A phenylalanine stands on a largely greasy helical surface of the target, carboxymuconolactone decarboxylase from Leuconostoc citreum. An 84-residue minibinder faces it. All structures and effects here come from computational prediction, and none has been measured.

Target: MNSYENGKQIREQMVGKEKSQEISDSLSDIAPIIDEKVLLLFDENQKRSIISMKQREMLTLTTLATQGDTSYQLDFHIQASLNAGLTKEEIVEVFVHSLPYIGFPKTLNAIAVARKVFATR

Starting binder: SFEDVFRSQRDQARDLAEEIEEVDPFDPELMAFKKQAEAGAELLEYLAERARKGIDPAEAQGARARGEAFLEMIRRAIEEGRRQ

In silico complex, binder last:
């Protein structure tokens, strides 16, 4: 299996086949290279394997919350976190733990995205 | 105790949310601050519960400082709204 095909399989494990295909379809007409690069990145991250998928998702959630204006990416990665086996409580704790470092507005925005994702599960 | 601190901040956030309604319930920017104050009060209650069960003091102190900054942000929004 080449790196692109493996990356696609990883994204399907992260958010499901339907959501993964929707992401590819949303980029196919305007920026297919972005979809390709993202899938190759997922493949590369799995190959390093120094930290687990759960640990990678916790780091990603923290980074996205800190950056702000990342609600689409937070939605994706909260779903991926649940599918990797993080509990709702653990996901909320990632954001709450970040609070002393990033402040209330960014923390509340991240929690709001989590509430929306949790309501669909 | 940090539990008492966070519950006090929660109560202040709730009071400020009610005060925003008194200033101008039809100002969309103020209503956005009201929603933040209400969501912040929920987070402060969650922090109080964590403190009751045991919390790292350095983490609690950082969260307390952020809570005070948050309350100050809301108070400034109210002051600005009243100047109109």
């Amino acid at each position: 299996m080449n790196s692109y095909e493996n990356g696609k399989q990883i994204r399907e494990q992260m958010v499901g086949k339907e959501k993964s295909q929707e992401i590819s379809d949303s980029l196919s007409d305007i920026a297919p290279i972005i979809d390709e690069k993202v899938l190759l990145l997922f493949d590369e991250n799995q190959k390093r394997s120094i930290i687990s998928m759960k640990q990678r998702e916790m780091l990603t959630l923290t980074t996205l919350a800190t950056q702000g204006d990342t609600s689409y990416q937070l939605d994706f990665h909260i779903q991926a976190s649940l599918n990797a086996g993080l509990t709702k409580e653990e996901i909320v704790e990632v954001f709450v733990h970040s609070l002393p470092y990033i402040g209330f507005p960014k923390t509340l925005n991240a929690i709001a995205v989590a509430r929306k994702v949790f309501a669909t599960r | 105790s940090f539990e008492d601190v966070f519950r006090s901040q929660r109560d202040q956030a709730r009071d400020l949310a009610e005060e925003i309604e008194e200033v101008d319930p039809f100002d969309p920017e103020l209503m956005a601050f009201k929603k933040q104050a209400e969501a912040g009060a929920e987070l402060l209650e969650y922090l109080a519960e964590r403190a009751r069960k045991g919390i790292d003091p350095a983490e609690a102190q950082g969260a307390r400082a952020r809570g005070e900054a948050f309350l100050e942000m809301i108070r400034r929004a109210i002051e600005e709204g009243r100047r109109q």

The binder's second helix sets L43 and L44 against that phenylalanine, the target's F104, while its E42 and R50 form salt bridges with the target's R115 and E93. The third helix adds R66, F70 and M73. This sequence is the first working design.

## Trial 1: E59K

How would E59K change the binder's predicted engagement with the target? It weakens engagement, and is dropped.

In the third helix, E59 sits near a like charge, the target's E93. Lysine turns this into a salt bridge and hydrogen-bonds to the target's H97, while the binder's Q36 gains a hydrogen bond to the target's N109. These apparent gains leave the loss unexplained.

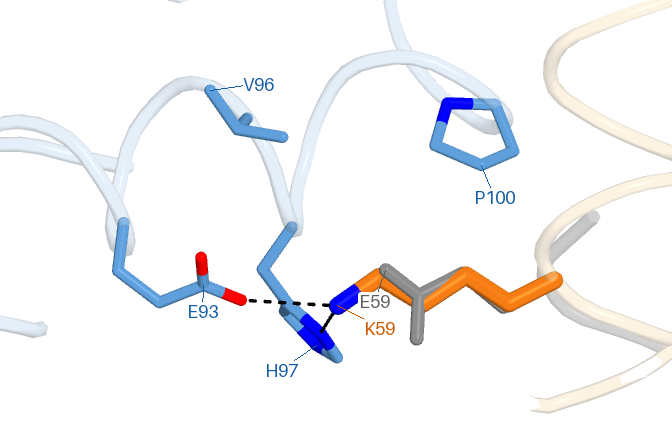
E59K near the target's E93, V96, H97 and P100, with the old side chain gray, the new one orange and target residues blue. The close-ups each come from a single predicted structure, whose polar contacts are dashed; the text counts only contacts that most of the models share.

## Trial 2: E42Q+R50N

What's the verdict on E42Q+R50N? Neutral: predicted binding is about the same, and the working design stays.

Both second-helix salt bridges disappear. Q42 only grazes the target's R115, and N50 keeps neither arginine's bridge to E93 nor its contact with V96. These charge pairs seem to contribute little, perhaps because water competes for them.

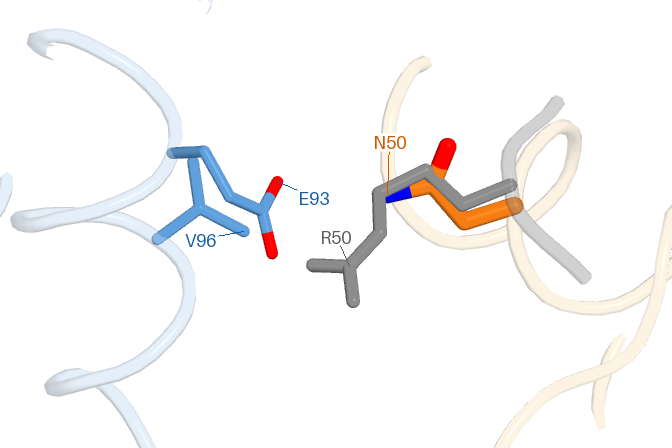
R50N beside the target's E93 and V96.

## Trial 3: L43N

How does L43N compare with the working design in predicted affinity? It falls far short, and is discarded.

Leucine rests against the target's F104 and L108. With asparagine, the binder cannot be placed reliably. A short, polar side chain probably makes a poor partner for these two hydrophobic residues.

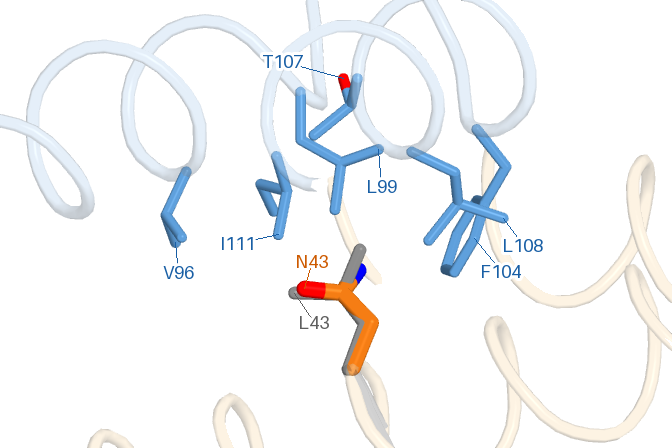
L43N overlaid on the earlier pose, near the target's F104, L108 and I111.

## Trial 4: F33K+Y46T+R66Q

With F33K+Y46T+R66Q, is the binder predicted to become less sticky? No, it becomes stickier, and this is the new working design.

Position 33 makes no lasting target contact either way, and T46 gives up tyrosine's contact with the target's V96. Like arginine, Q66 lies along the target's L99, P100, G103 and F104, keeping the hydrogen bond to P100's backbone but losing the one to Y101's. The binder's L43 also reaches the target's T107. Glutamine may fill this site without the cost of burying a charge, but no single replacement can be credited.

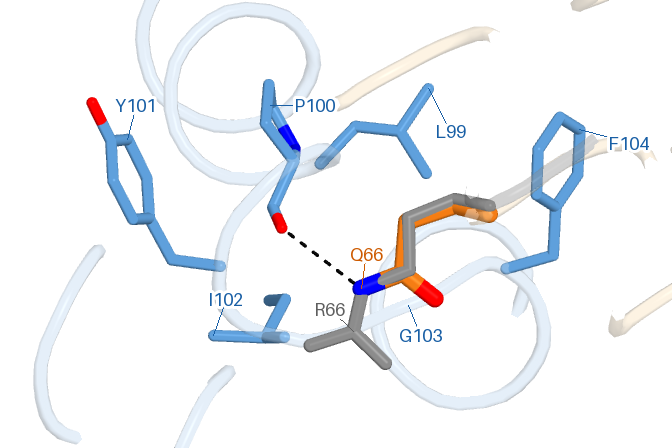
R66Q beside the target's L99, P100, Y101, G103 and F104.

## Trial 5: E42D+F70N

If we swap in E42D+F70N, does the modelled binder hold on any differently? Yes, it loses much of its hold, so neither replacement stays.

The shorter D42 misses the target's R115. F70 spans the target's F104 and L108, whereas N70 meets only F104. The binder's A39 and L43 also lose the target's L108 and T107, respectively. Since trial 2 tolerates losing the R115 bridge, the missing ring is the likelier cause.

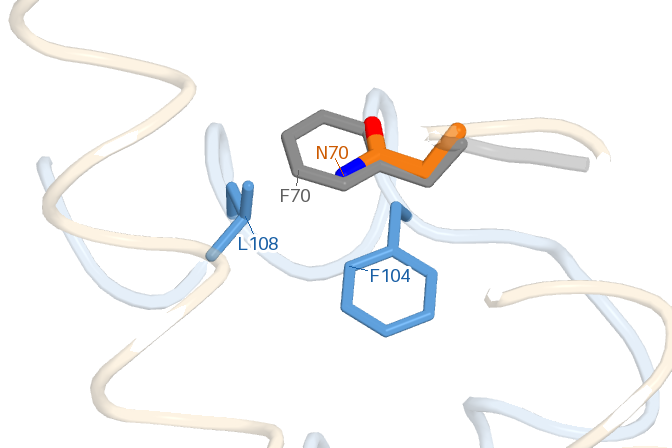
F70N near the target's F104 and L108.

## Trial 6: E42D+L44E+Q66L

What would E42D+L44E+Q66L do to predicted engagement? It weakens it sharply, and the working design stands.

No dependable bound arrangement emerges. The replacements shorten the partner of the target's R115, put a charge where leucine meets the target's F104, and remove the amide that bonds to P100's backbone. Any of these could contribute.

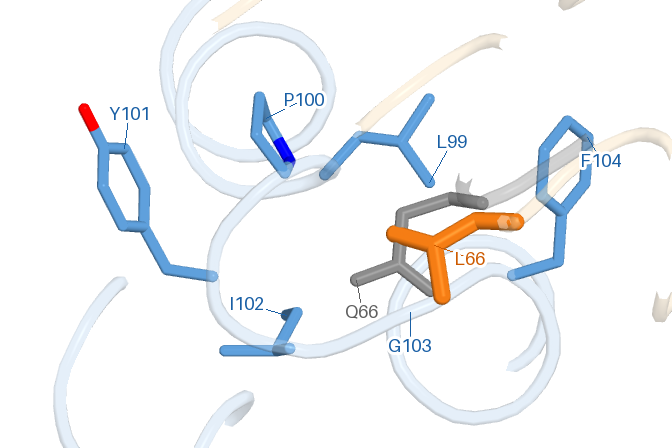
Q66L beside the target's L99, P100, G103 and F104.

## Trial 7: G67D+F70L

What's the verdict on G67D+F70L? Strongly unfavourable, with much weaker predicted binding, so both are dropped.

G67 only brushes the target's F104, while F70 covers F104 and L108. The variant's position is uncertain. Aspartate may crowd the target's ring with a charge, and leucine may cover too little surface, but the two effects cannot be separated.

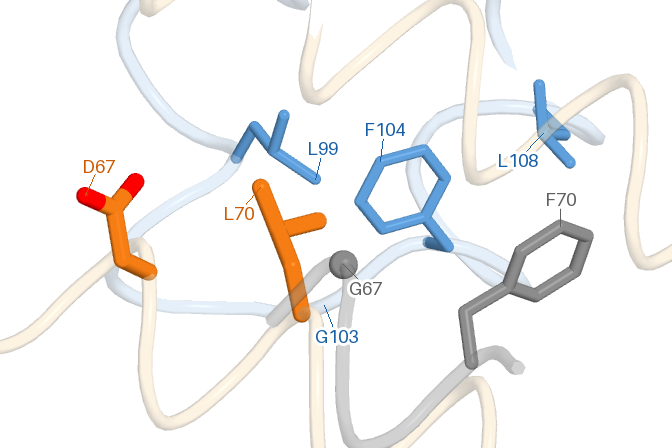
G67D+F70L overlaid on the earlier pose, near the target's L99, G103, F104 and L108.

## Trial 8: A39V+Q66S

How does the predicted affinity of A39V+Q66S compare? It falls well below the working design's, and the variant is set aside.

The binder again lacks a trustworthy placement. Branched valine may be too bulky where the second helix's A39 meets the target's L108. Serine may be too short to reproduce glutamine's packing and its bond to the target's P100.

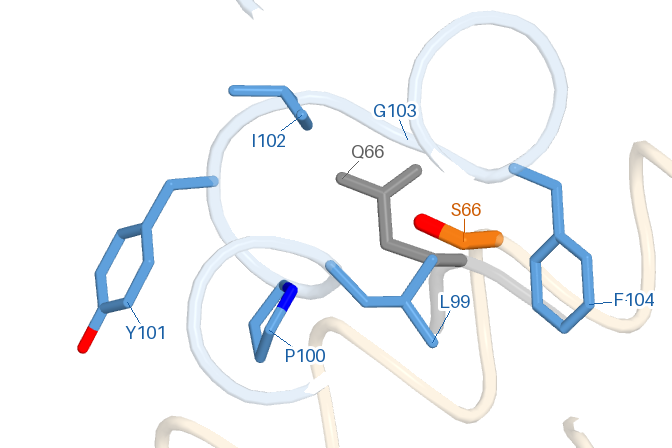
Q66S beside the target's L99, P100, G103 and F104.

## Trial 9: Q36M

Does Q36M make the modelled binder less sticky? No, it is about equally sticky, and Q36 stays.

Glutamine and methionine both just skim the target's P105 and L108. This second-helix position seems too peripheral for a greasier side chain to matter.

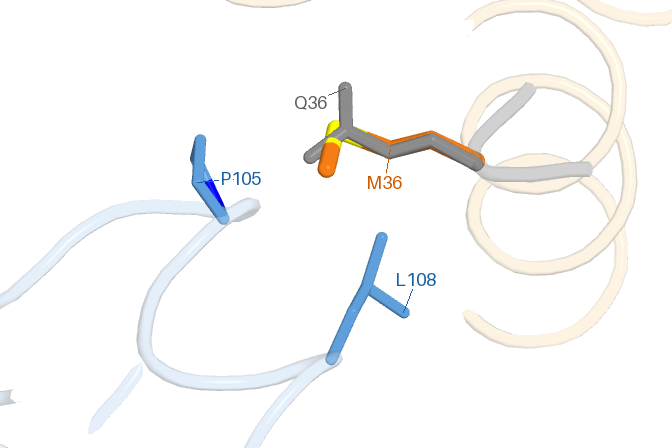
Q36M near the target's P105 and L108.

## Trial 10: L47I+Q66R+F70V

With L47I+Q66R+F70V, does the predicted hold change? Yes, it loosens greatly, and nothing is carried forward.

The prediction settles on no clear docking. Arginine at 66 is accommodated in the starting binder, so suspicion falls more on the other replacements. Isoleucine reshapes the contact with the target's L99, and valine offers its F104 and L108 much less surface than phenylalanine does.

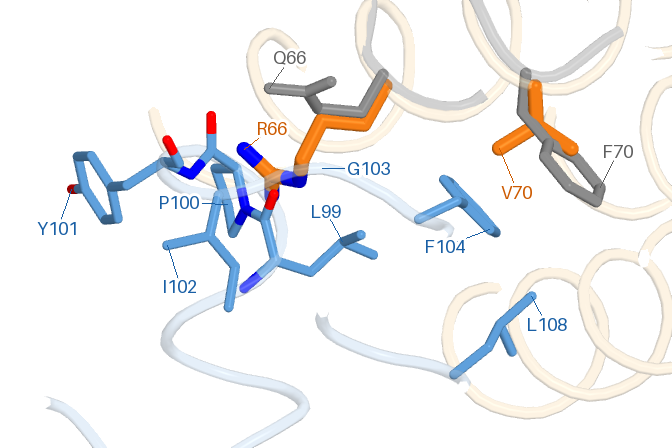
Q66R+F70V overlaid on the earlier pose, near the target's P100, G103, F104 and L108.

## Trial 11: Q66F

How would Q66F change predicted engagement? It weakens it greatly, so glutamine remains.

This replacement alone leaves the binding arrangement uncertain. A rigid ring cannot donate a hydrogen bond to the target's P100 backbone, and may fit poorly beside G103 and F104. Both accommodated residues, glutamine and arginine, are long, flexible donors.

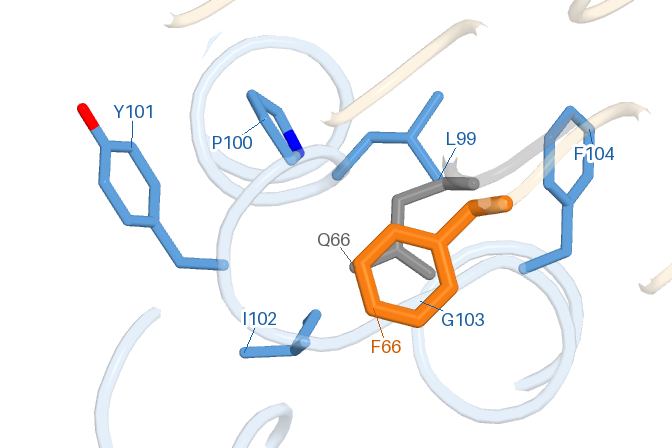
Q66F beside the target's L99, P100, G103 and F104.

## Trial 12: A39W+F70V

What's the verdict on A39W+F70V? Unfavourable: predicted binding is far weaker, and the pair is discarded.

A39 and F70 both meet the target's L108, and the variant has no credible placement. Tryptophan may overfill alanine's space while valine leaves a gap beside the target's F104. Added bulk on one helix apparently fails to replace the ring on the other.

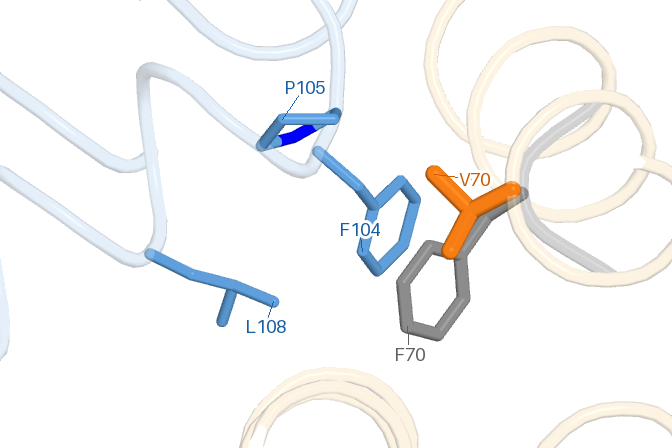
F70V overlaid on the earlier pose, near the target's F104, P105 and L108.

## Trial 13: T46Y+A63V

How does T46Y+A63V compare in predicted affinity? It outperforms the working design and takes its place.

Y46 regains the contact with the target's V96 that threonine lacks. In the third helix, V63 nestles against the target's L99 and P100, which alanine hardly reaches. The binder's L43 loses the target's L99 and T107, and its R50 loses V96. The added hydrophobic coverage plausibly outweighs these losses, though either replacement could be responsible.

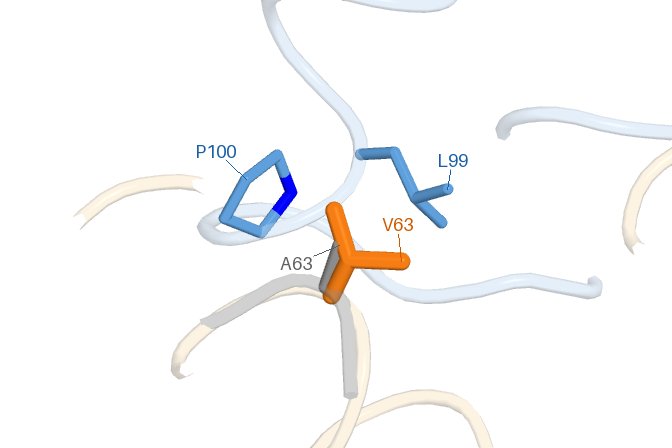
A63V beside the target's L99 and P100.

## Trial 14: E59W

Is the binder expected to be less sticky with E59W? No, it becomes stickier, and W59 joins the working design.

Glutamate now only skirts the target's H97 and P100. Tryptophan lies across V96, H97 and P100 and hydrogen-bonds to H97's backbone, although the binder's L47 loses the target's L99. Given lysine's result, this position seems to reward a broad ring more than a complementary charge.

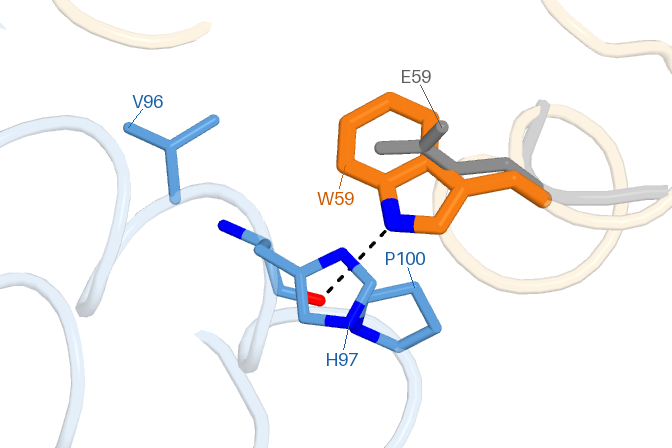
E59W beside the target's V96, H97 and P100.

## Trial 15: L43E+M73V

If we swap in L43E+M73V, does the predicted hold differ? Yes, it is far weaker, and both are dropped.

E43 still meets the target's F104 and L108 but loses I111, and brings a charge into greasy surroundings. The shorter V73 gives up methionine's contact with the target's P105, which the binder's F70 also loses. Both replacements could hurt, and the first echoes L43N.

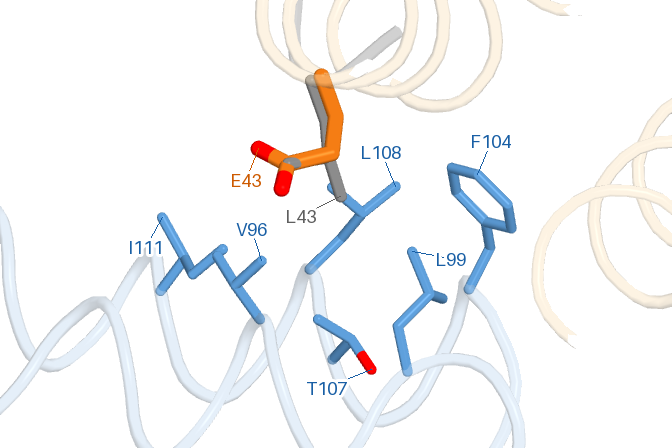
L43E near the target's F104, L108 and I111.

## Trial 16: L43F+W59I

What does L43F+W59I do to predicted engagement? It weakens it, so the working design stays.

F43 keeps the target's L108 and I111 but trades F104 for T107. I59 scarcely reaches the target's H97 and P100, and loses V96 and the backbone bond. Elsewhere, the binder's Y46 shifts from the target's V96 to V92, its L47 gains F104, and its A39 loses L108. Losing tryptophan probably costs something, and phenylalanine may disturb the fit.

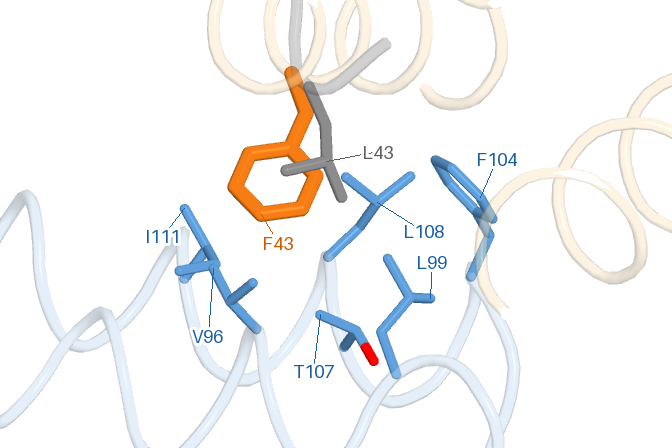
L43F near the target's F104, T107, L108 and I111.

## Trial 17: Q36M

What's the verdict on Q36M in the current working design? Neutral: predicted binding is essentially unchanged, and glutamine stays.

Methionine now settles against the target's P105, whereas glutamine only grazes P105 and L108. The added contact at the edge seems to be worth little.

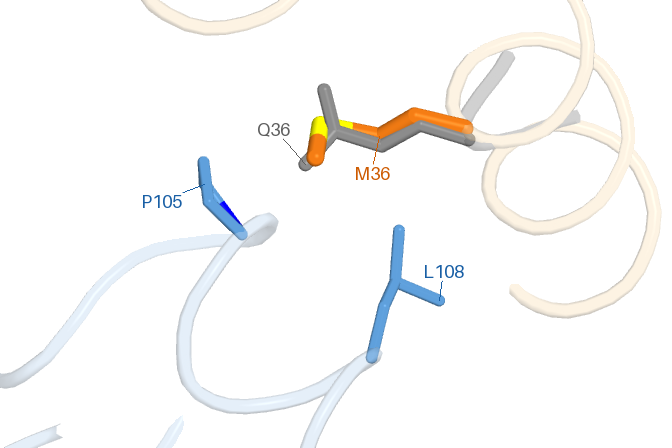
Q36M beside the target's P105 and L108.

## What the target wants

The best design overall comes from trial 14. It carries F33K+E59W+A63V+R66Q, with Y46 restored. Its interface is modelled with confidence, and its predicted binding is far better than the starting binder's.

Final binder: SFEDVFRSQRDQARDLAEEIEEVDPFDPELMAKKKQAEAGAELLEYLAERARKGIDPAWAQGVRAQGEAFLEMIRRAIEEGRRQ

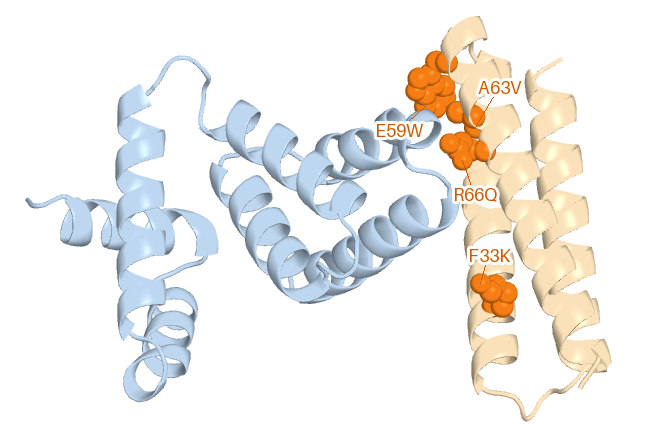
The final complex, with the target pale blue, the binder pale orange and side chains that differ from the start as orange spheres.

The predictions favor a hydrophobic core around the target's F104 and L108, supplied by the binder's L43 and F70 and flanked by A39, L44 and M73. Along the target's V96 to P100, they favor tryptophan at binder position 59, the Y46 and V63 pair, and a long hydrogen-bond donor such as glutamine at 66. The salt bridges from 42 and 50 appear dispensable, and methionine at 36 adds little.

They disfavor polar or charged residues at 43, lysine at 59 and phenylalanine at 66. Shrinking F70, enlarging A39 and putting a charge at 44 or 67 also look risky, although these were tested only alongside other replacements.